# Building a Helical Binder Against a Basic, Partly Greasy Surface

A protein surface that mixes greasy patches with positive charge sets a binder two tasks at once. The greasy patches must be covered by side chains of the right size, and the charged groups need partners of opposite charge or polar company. Exposed loop backbone between them adds a third demand, since it can be approached only by groups that fit closely.

The target here was a Fis family transcriptional regulator from Acinetobacter, possibly a single domain of it. Proteins of this family typically bind DNA through a helix-turn-helix. The binder was a small helical protein of 94 residues. No laboratory measurement stands behind this account: the structures, contacts and changes in binding are all computed predictions.

Target sequence: MLREDDIEQAIKEGKTKNLIEHLEDIIAQKALVITNGNMTRAAELISLNRGTLAKRNKRFLQKRAAG

Starting binder sequence: MSSKARKKLRKIARISKKIAKQLKKAKEAGLSDDLQQYFVDRFKGNLQNVADFEAAADKMSEAAALKELDDLIYDLENLLDNLKEMTRRARAAQ

This is the structural model for those sequences.
């Protein structure tokens, strides 16, 4: 569970953008698991535009490949 | 099933063959085991979605069926494009 203390710490360390992107990626991947990769249903599940979900998924994959 | 729907199913079959071939290329390119498993799992999920569509198709209007088929095509094309990109990056890292 993400706590307010975790948010405060990220702000103090100048890592708010990283935290936001990490949470976005977790949510996108969970939605895609739940829907068996159905982008339209995953996007609807998390109230997101399908194109935005596809871009977040691509960002997630590129980060893993760079790892 | 309509002629339009059959054409879309043939396209799904073609994309699926390309994904299977691309998975072999990804392995040869040294894509990490974790990413290989990620793409395998996503491919299996998309194939299950196709199977679910085929089981339900006789209860769907033509418009709903064609829309669902377009979504399935989009999902598979997106997976193939992502897999090609990750393969390219893996090969460049060698």
């Amino acid at each position: 569970m993400l706590r307010e203390d975790d948010i405060e710490q990220a702000i103090k360390e100048g890592k708010t953008k990283n935290l936001i992107e990490h949470l976005e990626d977790i949510i996108a991947q969970k939605a895609l698991v739940i829907t068996n990769g159905n982008m339209t249903r995953a996007a609807e599940l998390i109230s997101l535009n399908r194109g935005t979900l596809a871009k977040r998924n691509k960002r997630f994959l590129q980060k893993r490949a760079a790892g | 099933m309509s002629s339009k729907a059959r054409k879309k199913l043939r396209k799904i079959a073609r994309i699926s063959k390309k994904i299977a071939k691309q998975l072999k290329k990804a392995k040869e390119a040294g894509l990490s085991d974790d990413l290989q498993q990620y793409f395998v799992d996503r491919f299996k999920g998309n194939l299950q979605n196709v199977a679910d569509f085929e089981a339900a198709a006789d209860k769907m209007s033509e418009a709903a069926a064609l829309k669902e088929l377009d979504d399935l095509i989009y999902d598979l094309e997106n997976l193939l494009d992502n897999l090609k990109e990750m393969t390219r990056r893996a090969r460049a890292a060698q």

The starting binder met the target with its second and third helices. On helix 2, the binder's Leu35, Tyr38 and Phe39 lay near the target's Leu61, Arg64 and Ala65. On helix 3, the binder's Asp71, Tyr74 and Asp75 faced the target's Asn38, Met39 and Arg50. Each round below made one replacement in the current lead.

## Around Asn36 to Met39 of the target

The first round put histidine in place of Gly45, on binder helix 2. The glycine made only slight contact with the target's Asn36. Predicted binding was far weaker, and the starting design remained the current lead. The model gave no dependable placement for the variant, so no new contacts could be read. Probably there was little room for a large side chain so close to the target.

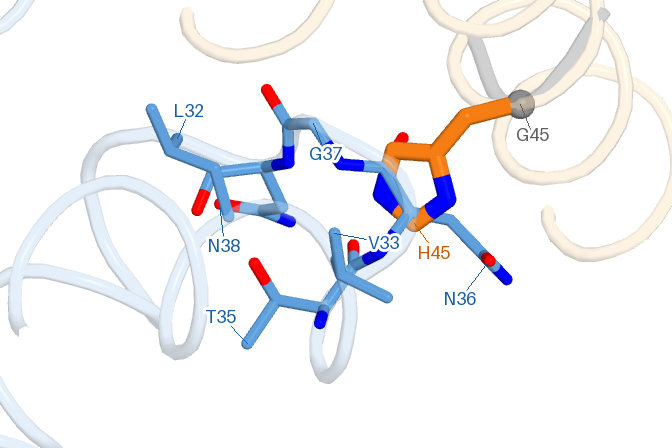
Histidine in place of Gly45, laid onto the earlier pose, near target residues Asn36, Gly37 and Asn38; the old side chain is gray, the new one orange and the target's residues blue. Dashes in these pictures mark polar contacts in a single prediction; a bond that most other predictions lack is treated as absent in the text.

Next came glutamate in place of Asp75, on binder helix 3. The aspartate lay against the target's Asn38 and Met39, and its side chain hydrogen-bonded to the backbone of Met39. The replacement kept the charge and added length. Predicted binding was again far weaker, and the lead did not change. The docked arrangement was no longer reliable, perhaps because the longer side chain could not fit where the shorter one had.

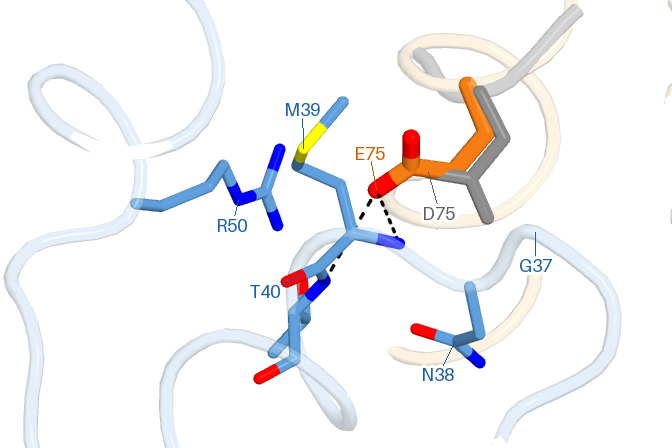
Glutamate in place of Asp75, near target residues Asn38, Met39 and Arg50.

## Toward Leu61 and Arg64 of the target

Attention moved to helix 2, with proline in place of Leu35. The leucine rested against the target's Arg64 and Ala65. The result was far weaker predicted binding, and the lead stood. No trustworthy pose emerged. Proline removes leucine's greasy bulk and also tends to disrupt a helix; either effect could be responsible.

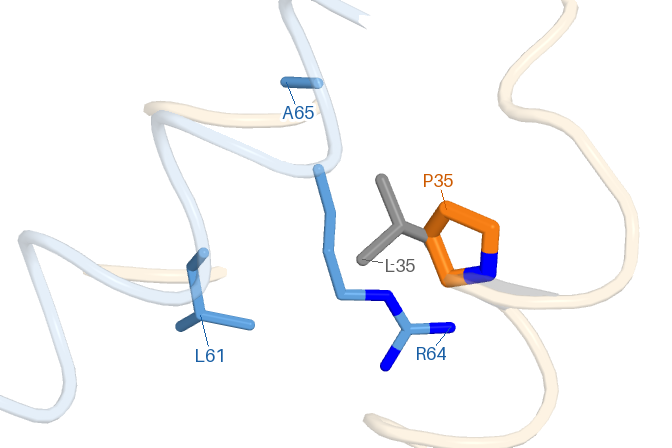
Proline in place of Leu35, laid onto the earlier pose, near target residues Leu61, Arg64 and Ala65.

One turn along the same helix, the following round placed tryptophan in place of Tyr38. The tyrosine hydrogen-bonded to the target's Gln29 and Asn57 and lay against Gln29 and Leu61. Predicted binding was stronger, and the tryptophan variant became the current lead. Trp38 kept a hydrogen bond to Gln29 and now covered Asn57, Phe60 and Leu61, while the binder's Arg42 lost its own hydrogen bond to Gln29. The larger aromatic surface probably more than repaid the lost polar contacts.

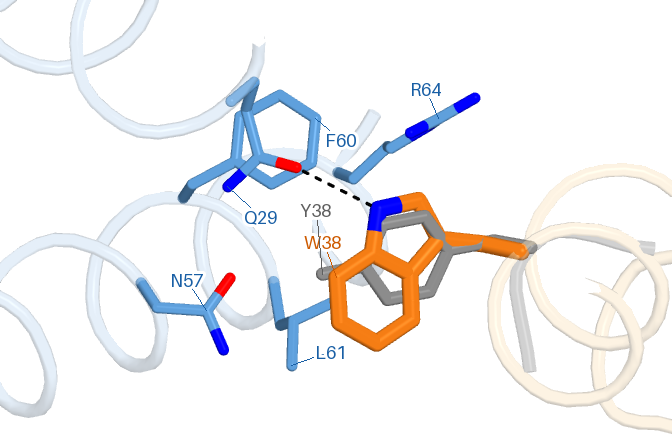
Tryptophan in place of Tyr38, near target residues Gln29, Asn57, Phe60 and Leu61.

## From the loop at Asn36 to the Met39 and Arg50 patch

With Trp38 in place, isoleucine was tried in place of Asn46 on helix 2. There the binder's backbone, not the asparagine side chain, hydrogen-bonded to the backbone of the target's Asn36. Predicted binding was far weaker, so Asn46 stayed. The model no longer settled on a clear interface. A bulky side chain, branched close to the backbone, may have fitted poorly beside the loop.

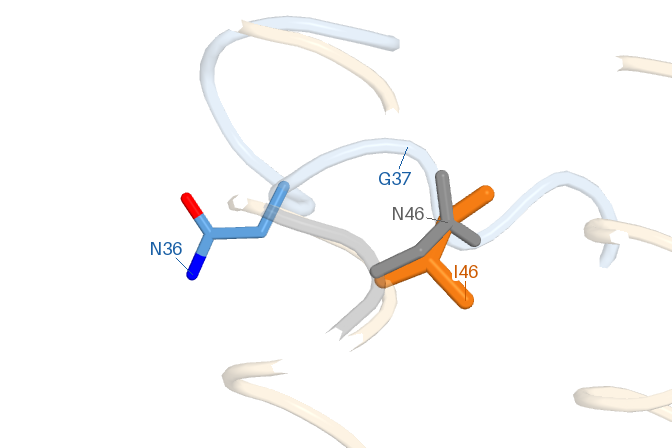
Isoleucine in place of Asn46, laid onto the earlier pose, near target residues Asn36 and Gly37.

The next round turned to helix 3, with leucine in place of Tyr74. The tyrosine lay across the target's Met39 and Arg50. Once more predicted binding was far weaker, and the lead was kept. This time a pose could be read, but it had shifted: Leu74 touched Arg50 and no longer Met39, and the binder's Asp71 lost its salt bridge with Arg50. The smaller, non-aromatic side chain probably covered too little of the patch.

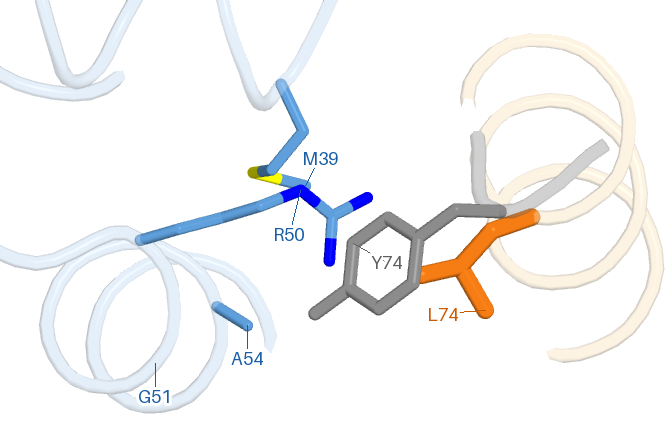
Leucine in place of Tyr74, near target residues Met39, Arg50, Gly51 and Ala54.

Tryptophan in place of Tyr74 then tested a larger aromatic group against the same Met39 and Arg50. It too gave far weaker predicted binding, leaving the lead as it was. No firm placement was found. Since tryptophan is also aromatic, its extra size is the likelier difficulty.

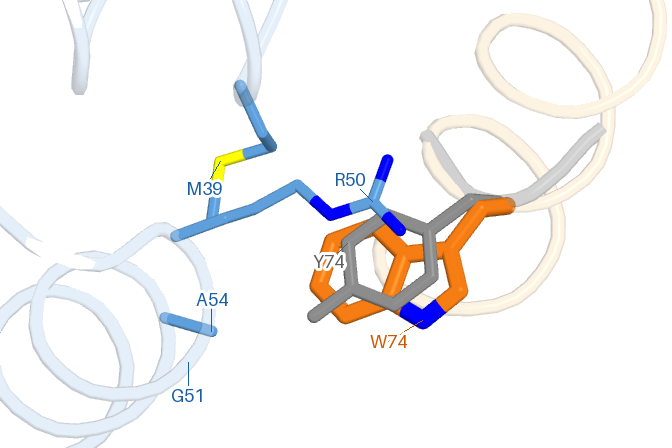
Tryptophan in place of Tyr74, laid onto the earlier pose, near target residues Met39, Arg50, Gly51 and Ala54.

## Between the Arg64 end and the Met39 patch

A second replacement at position 35 put alanine in place of Leu35, which still rested against the target's Arg64 and Ala65. Alanine is comfortable in a helix, so this round separated side-chain size from helix disruption. Predicted binding was far weaker, and Leu35 was retained. The model lost confidence in the interface here as well, which suggests that leucine's greasy bulk mattered in its own right.

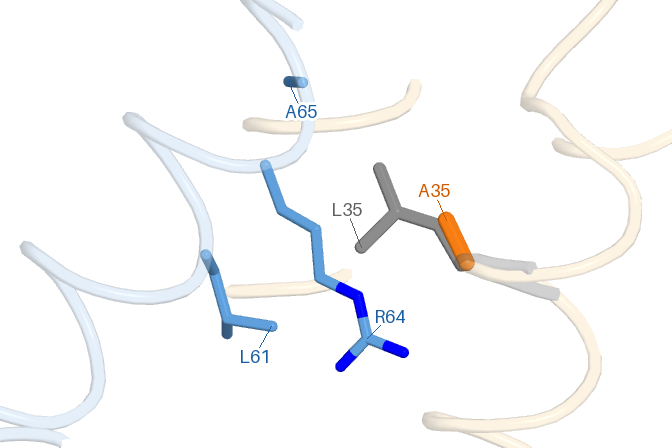
Alanine in place of Leu35, laid onto the earlier pose, near target residues Leu61, Arg64 and Ala65.

Back on helix 3, glutamate was set in place of Tyr74, offering a negative charge near the target's Arg50 at the cost of the aromatic ring over Met39 and Arg50. The outcome was far weaker predicted binding, with no change of lead. The binder could not be placed with any certainty. A charge near Arg50 apparently did not make up for the lost aromatic surface beside greasy Met39.

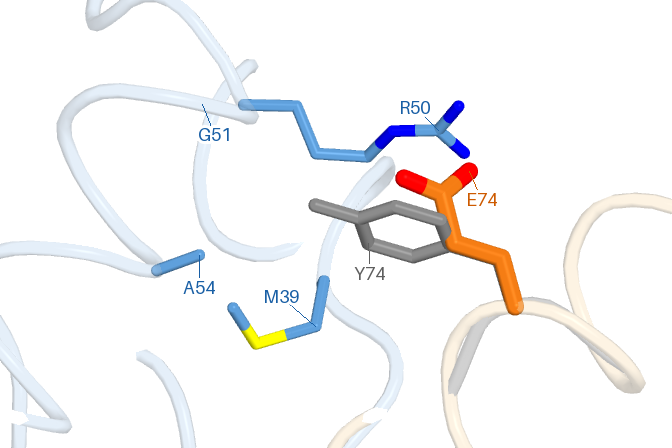
Glutamate in place of Tyr74, laid onto the earlier pose, near target residues Met39, Arg50, Gly51 and Ala54.

One turn further along helix 3, aspartate took its turn in place of Asn78. The asparagine only grazed the target's Met39, Ala54 and Asn57. Predicted binding was stronger, and the design carrying both Trp38 and Asp78 became the current lead. Asp78 lay more firmly against Met39, yet the backbone hydrogen bond between the binder's Asn46 and the target's Asn36 disappeared, as did Arg89's contact with Gln62. The contacts alone do not explain the gain; a negative charge may simply suit a target this rich in lysine and arginine.

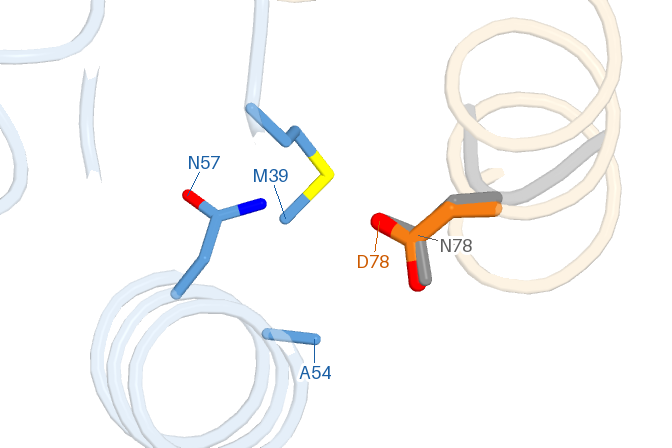
Aspartate in place of Asn78, near target residues Met39, Ala54 and Asn57.

## The loop side: Leu32, Asn36 and Gly37

In the new lead, the side chain of Asn46 hydrogen-bonded to the backbone of the target's Gly37. The next round set methionine in place of Asn46. Predicted binding was essentially unchanged, and the lead was kept. Met46 lay against Gly37, and the backbone hydrogen bond to Asn36 returned, so one set of contacts may have offset the other. Methionine is greasy too, so greasiness alone is unlikely to account for the isoleucine result.

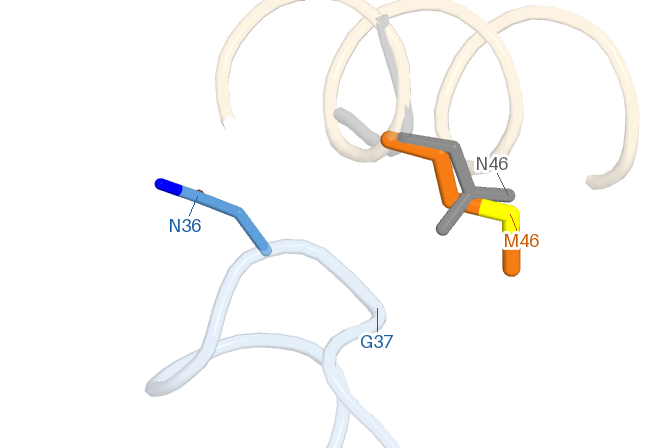
Methionine in place of Asn46, near target residues Asn36 and Gly37.

Glutamine in place of Arg42, also on helix 2, came next. The arginine lay against the target's Leu32. Predicted binding was far weaker, and Arg42 stayed. No reliable interface remained to inspect. Glutamine is shorter and uncharged, so it may have covered Leu32 less well, though that single contact hardly explains so large an effect.

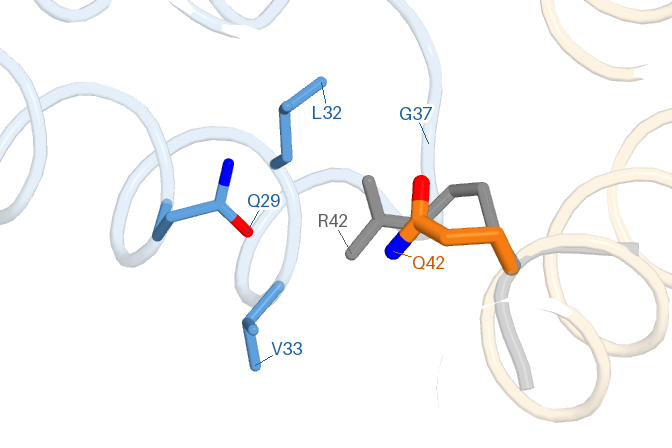
Glutamine in place of Arg42, near target residues Gln29, Leu32, Val33 and Gly37.

Position 45 was then revisited with a much smaller side chain, serine in place of Gly45, still in slight contact with the target's Asn36. Predicted binding was far weaker, and the glycine was kept. The pose was again uncertain. With serine and histidine alike, the likeliest reading is that space here was tight.

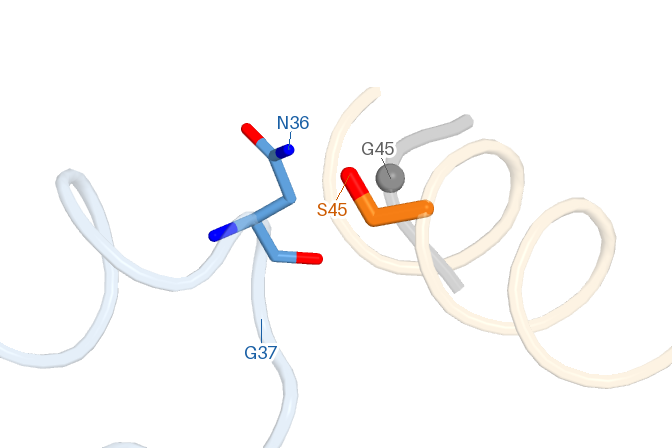
Serine in place of Gly45, near target residues Asn36 and Gly37.

## Along the target's last helix: Leu61 to Ala66

Near the end of binder helix 3, serine was introduced in place of Met86, which lay against the target's Leu61 and Gln62. Predicted binding was about the same, so the lead did not change. Ser86 held no lasting contact with the target, but the binder's Arg89 moved back against Gln62, which may have made up for part of the loss.

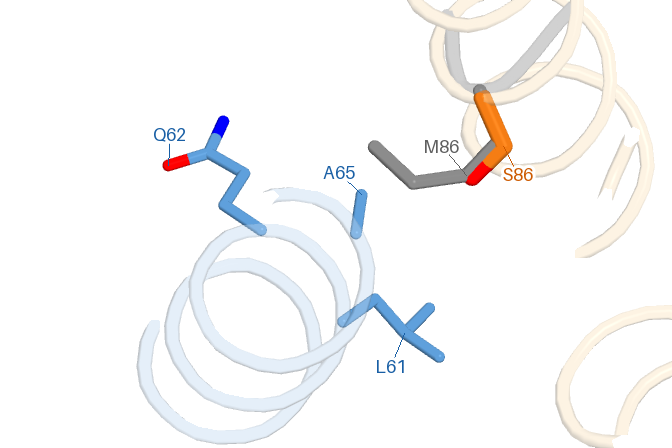
Serine in place of Met86, near target residues Leu61, Gln62 and Ala65.

On helix 2, glutamine was placed in place of Asp34, which by now formed a salt bridge with the target's Arg64. Predicted binding was far weaker, and Asp34 was retained. The model offered no settled pose. Glutamine is polar but neutral, so it could not replace the charge pairing, the probable cause.

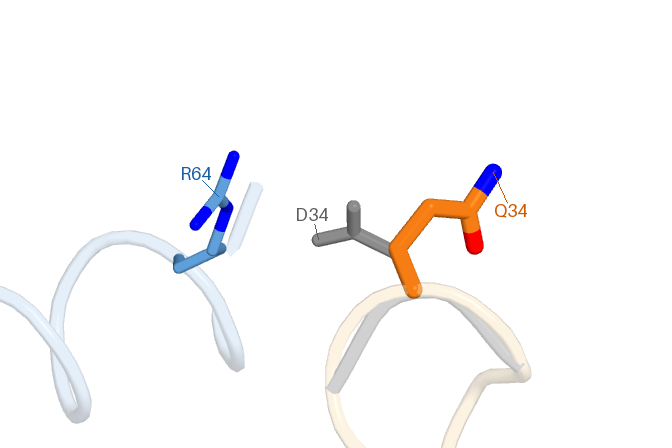
Glutamine in place of Asp34, laid onto the earlier pose, near target residue Arg64.

Then came asparagine in place of Arg89, at the far end of helix 3, where the arginine made only slight contact with the target's Gln62, Ala65 and Ala66. Predicted binding was stronger, and the variant became the current lead. Asn89 made no steady contact at all, so contacts do not explain the gain. Removing a positive charge beside a basic target helix may have eased repulsion.

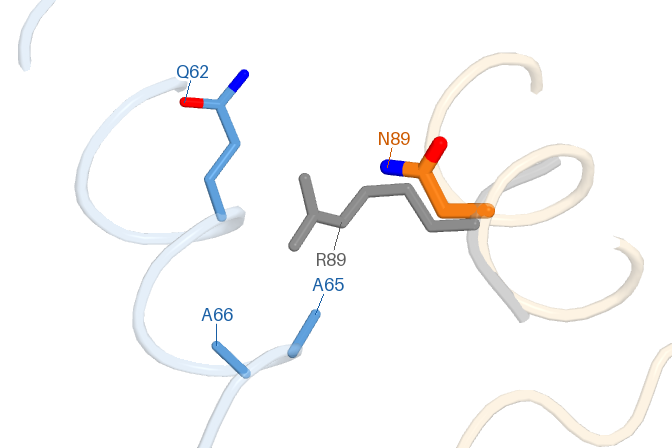
Asparagine in place of Arg89, near target residues Gln62, Ala65 and Ala66.

## The finished interface

That variant was the best design overall, carrying Trp38, Asp78 and Asn89. Its predicted binding was far stronger than that of the starting design.

Final binder sequence: MSSKARKKLRKIARISKKIAKQLKKAKEAGLSDDLQQWFVDRFKGNLQNVADFEAAADKMSEAAALKELDDLIYDLEDLLDNLKEMTRNARAAQ

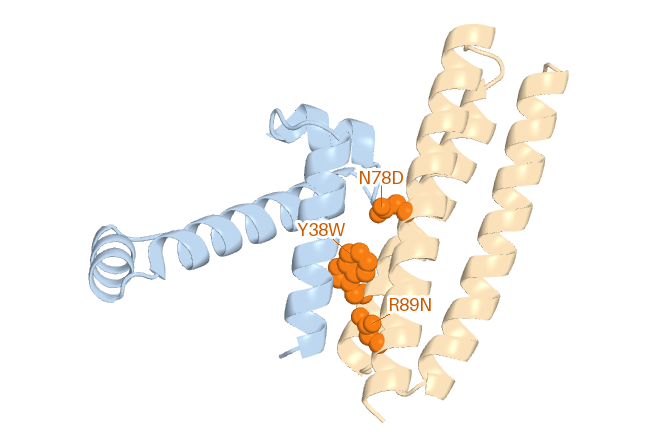
The whole final complex, with the target in pale blue, the binder in pale orange and the side chains that differ from the start as orange spheres.

## What this target wants from a binder

The predictions favor a broad aromatic side chain at binder position 38, where tryptophan covered the target's Asn57, Phe60 and Leu61, and leucine at position 35, beside Arg64 and Ala65. At position 74, over Met39 and Arg50, they favor tyrosine: leucine, tryptophan and glutamate all fared far worse.

Acidic side chains suit this basic surface, but placement matters. Asp34 paired with Arg64, and neutral glutamine was a poor substitute. Asp75 seemed to need its short length, while Asp78 helped without an obvious partner. In the final model, the binder's Asp71 and Glu85 also paired with Arg50 and Lys58, though neither was varied.

Positive charge on the binder is not uniformly unwelcome. Arg42, near Leu32, was worth keeping against glutamine, whereas Arg89 was better replaced by asparagine.

Beside the loop, the predictions favor glycine at position 45 and advise against even a small side chain there. Position 46 accepted asparagine or methionine but not isoleucine, although those two replacements were tested in different leads. Position 86 tolerated serine as well as methionine, so it appears to matter less.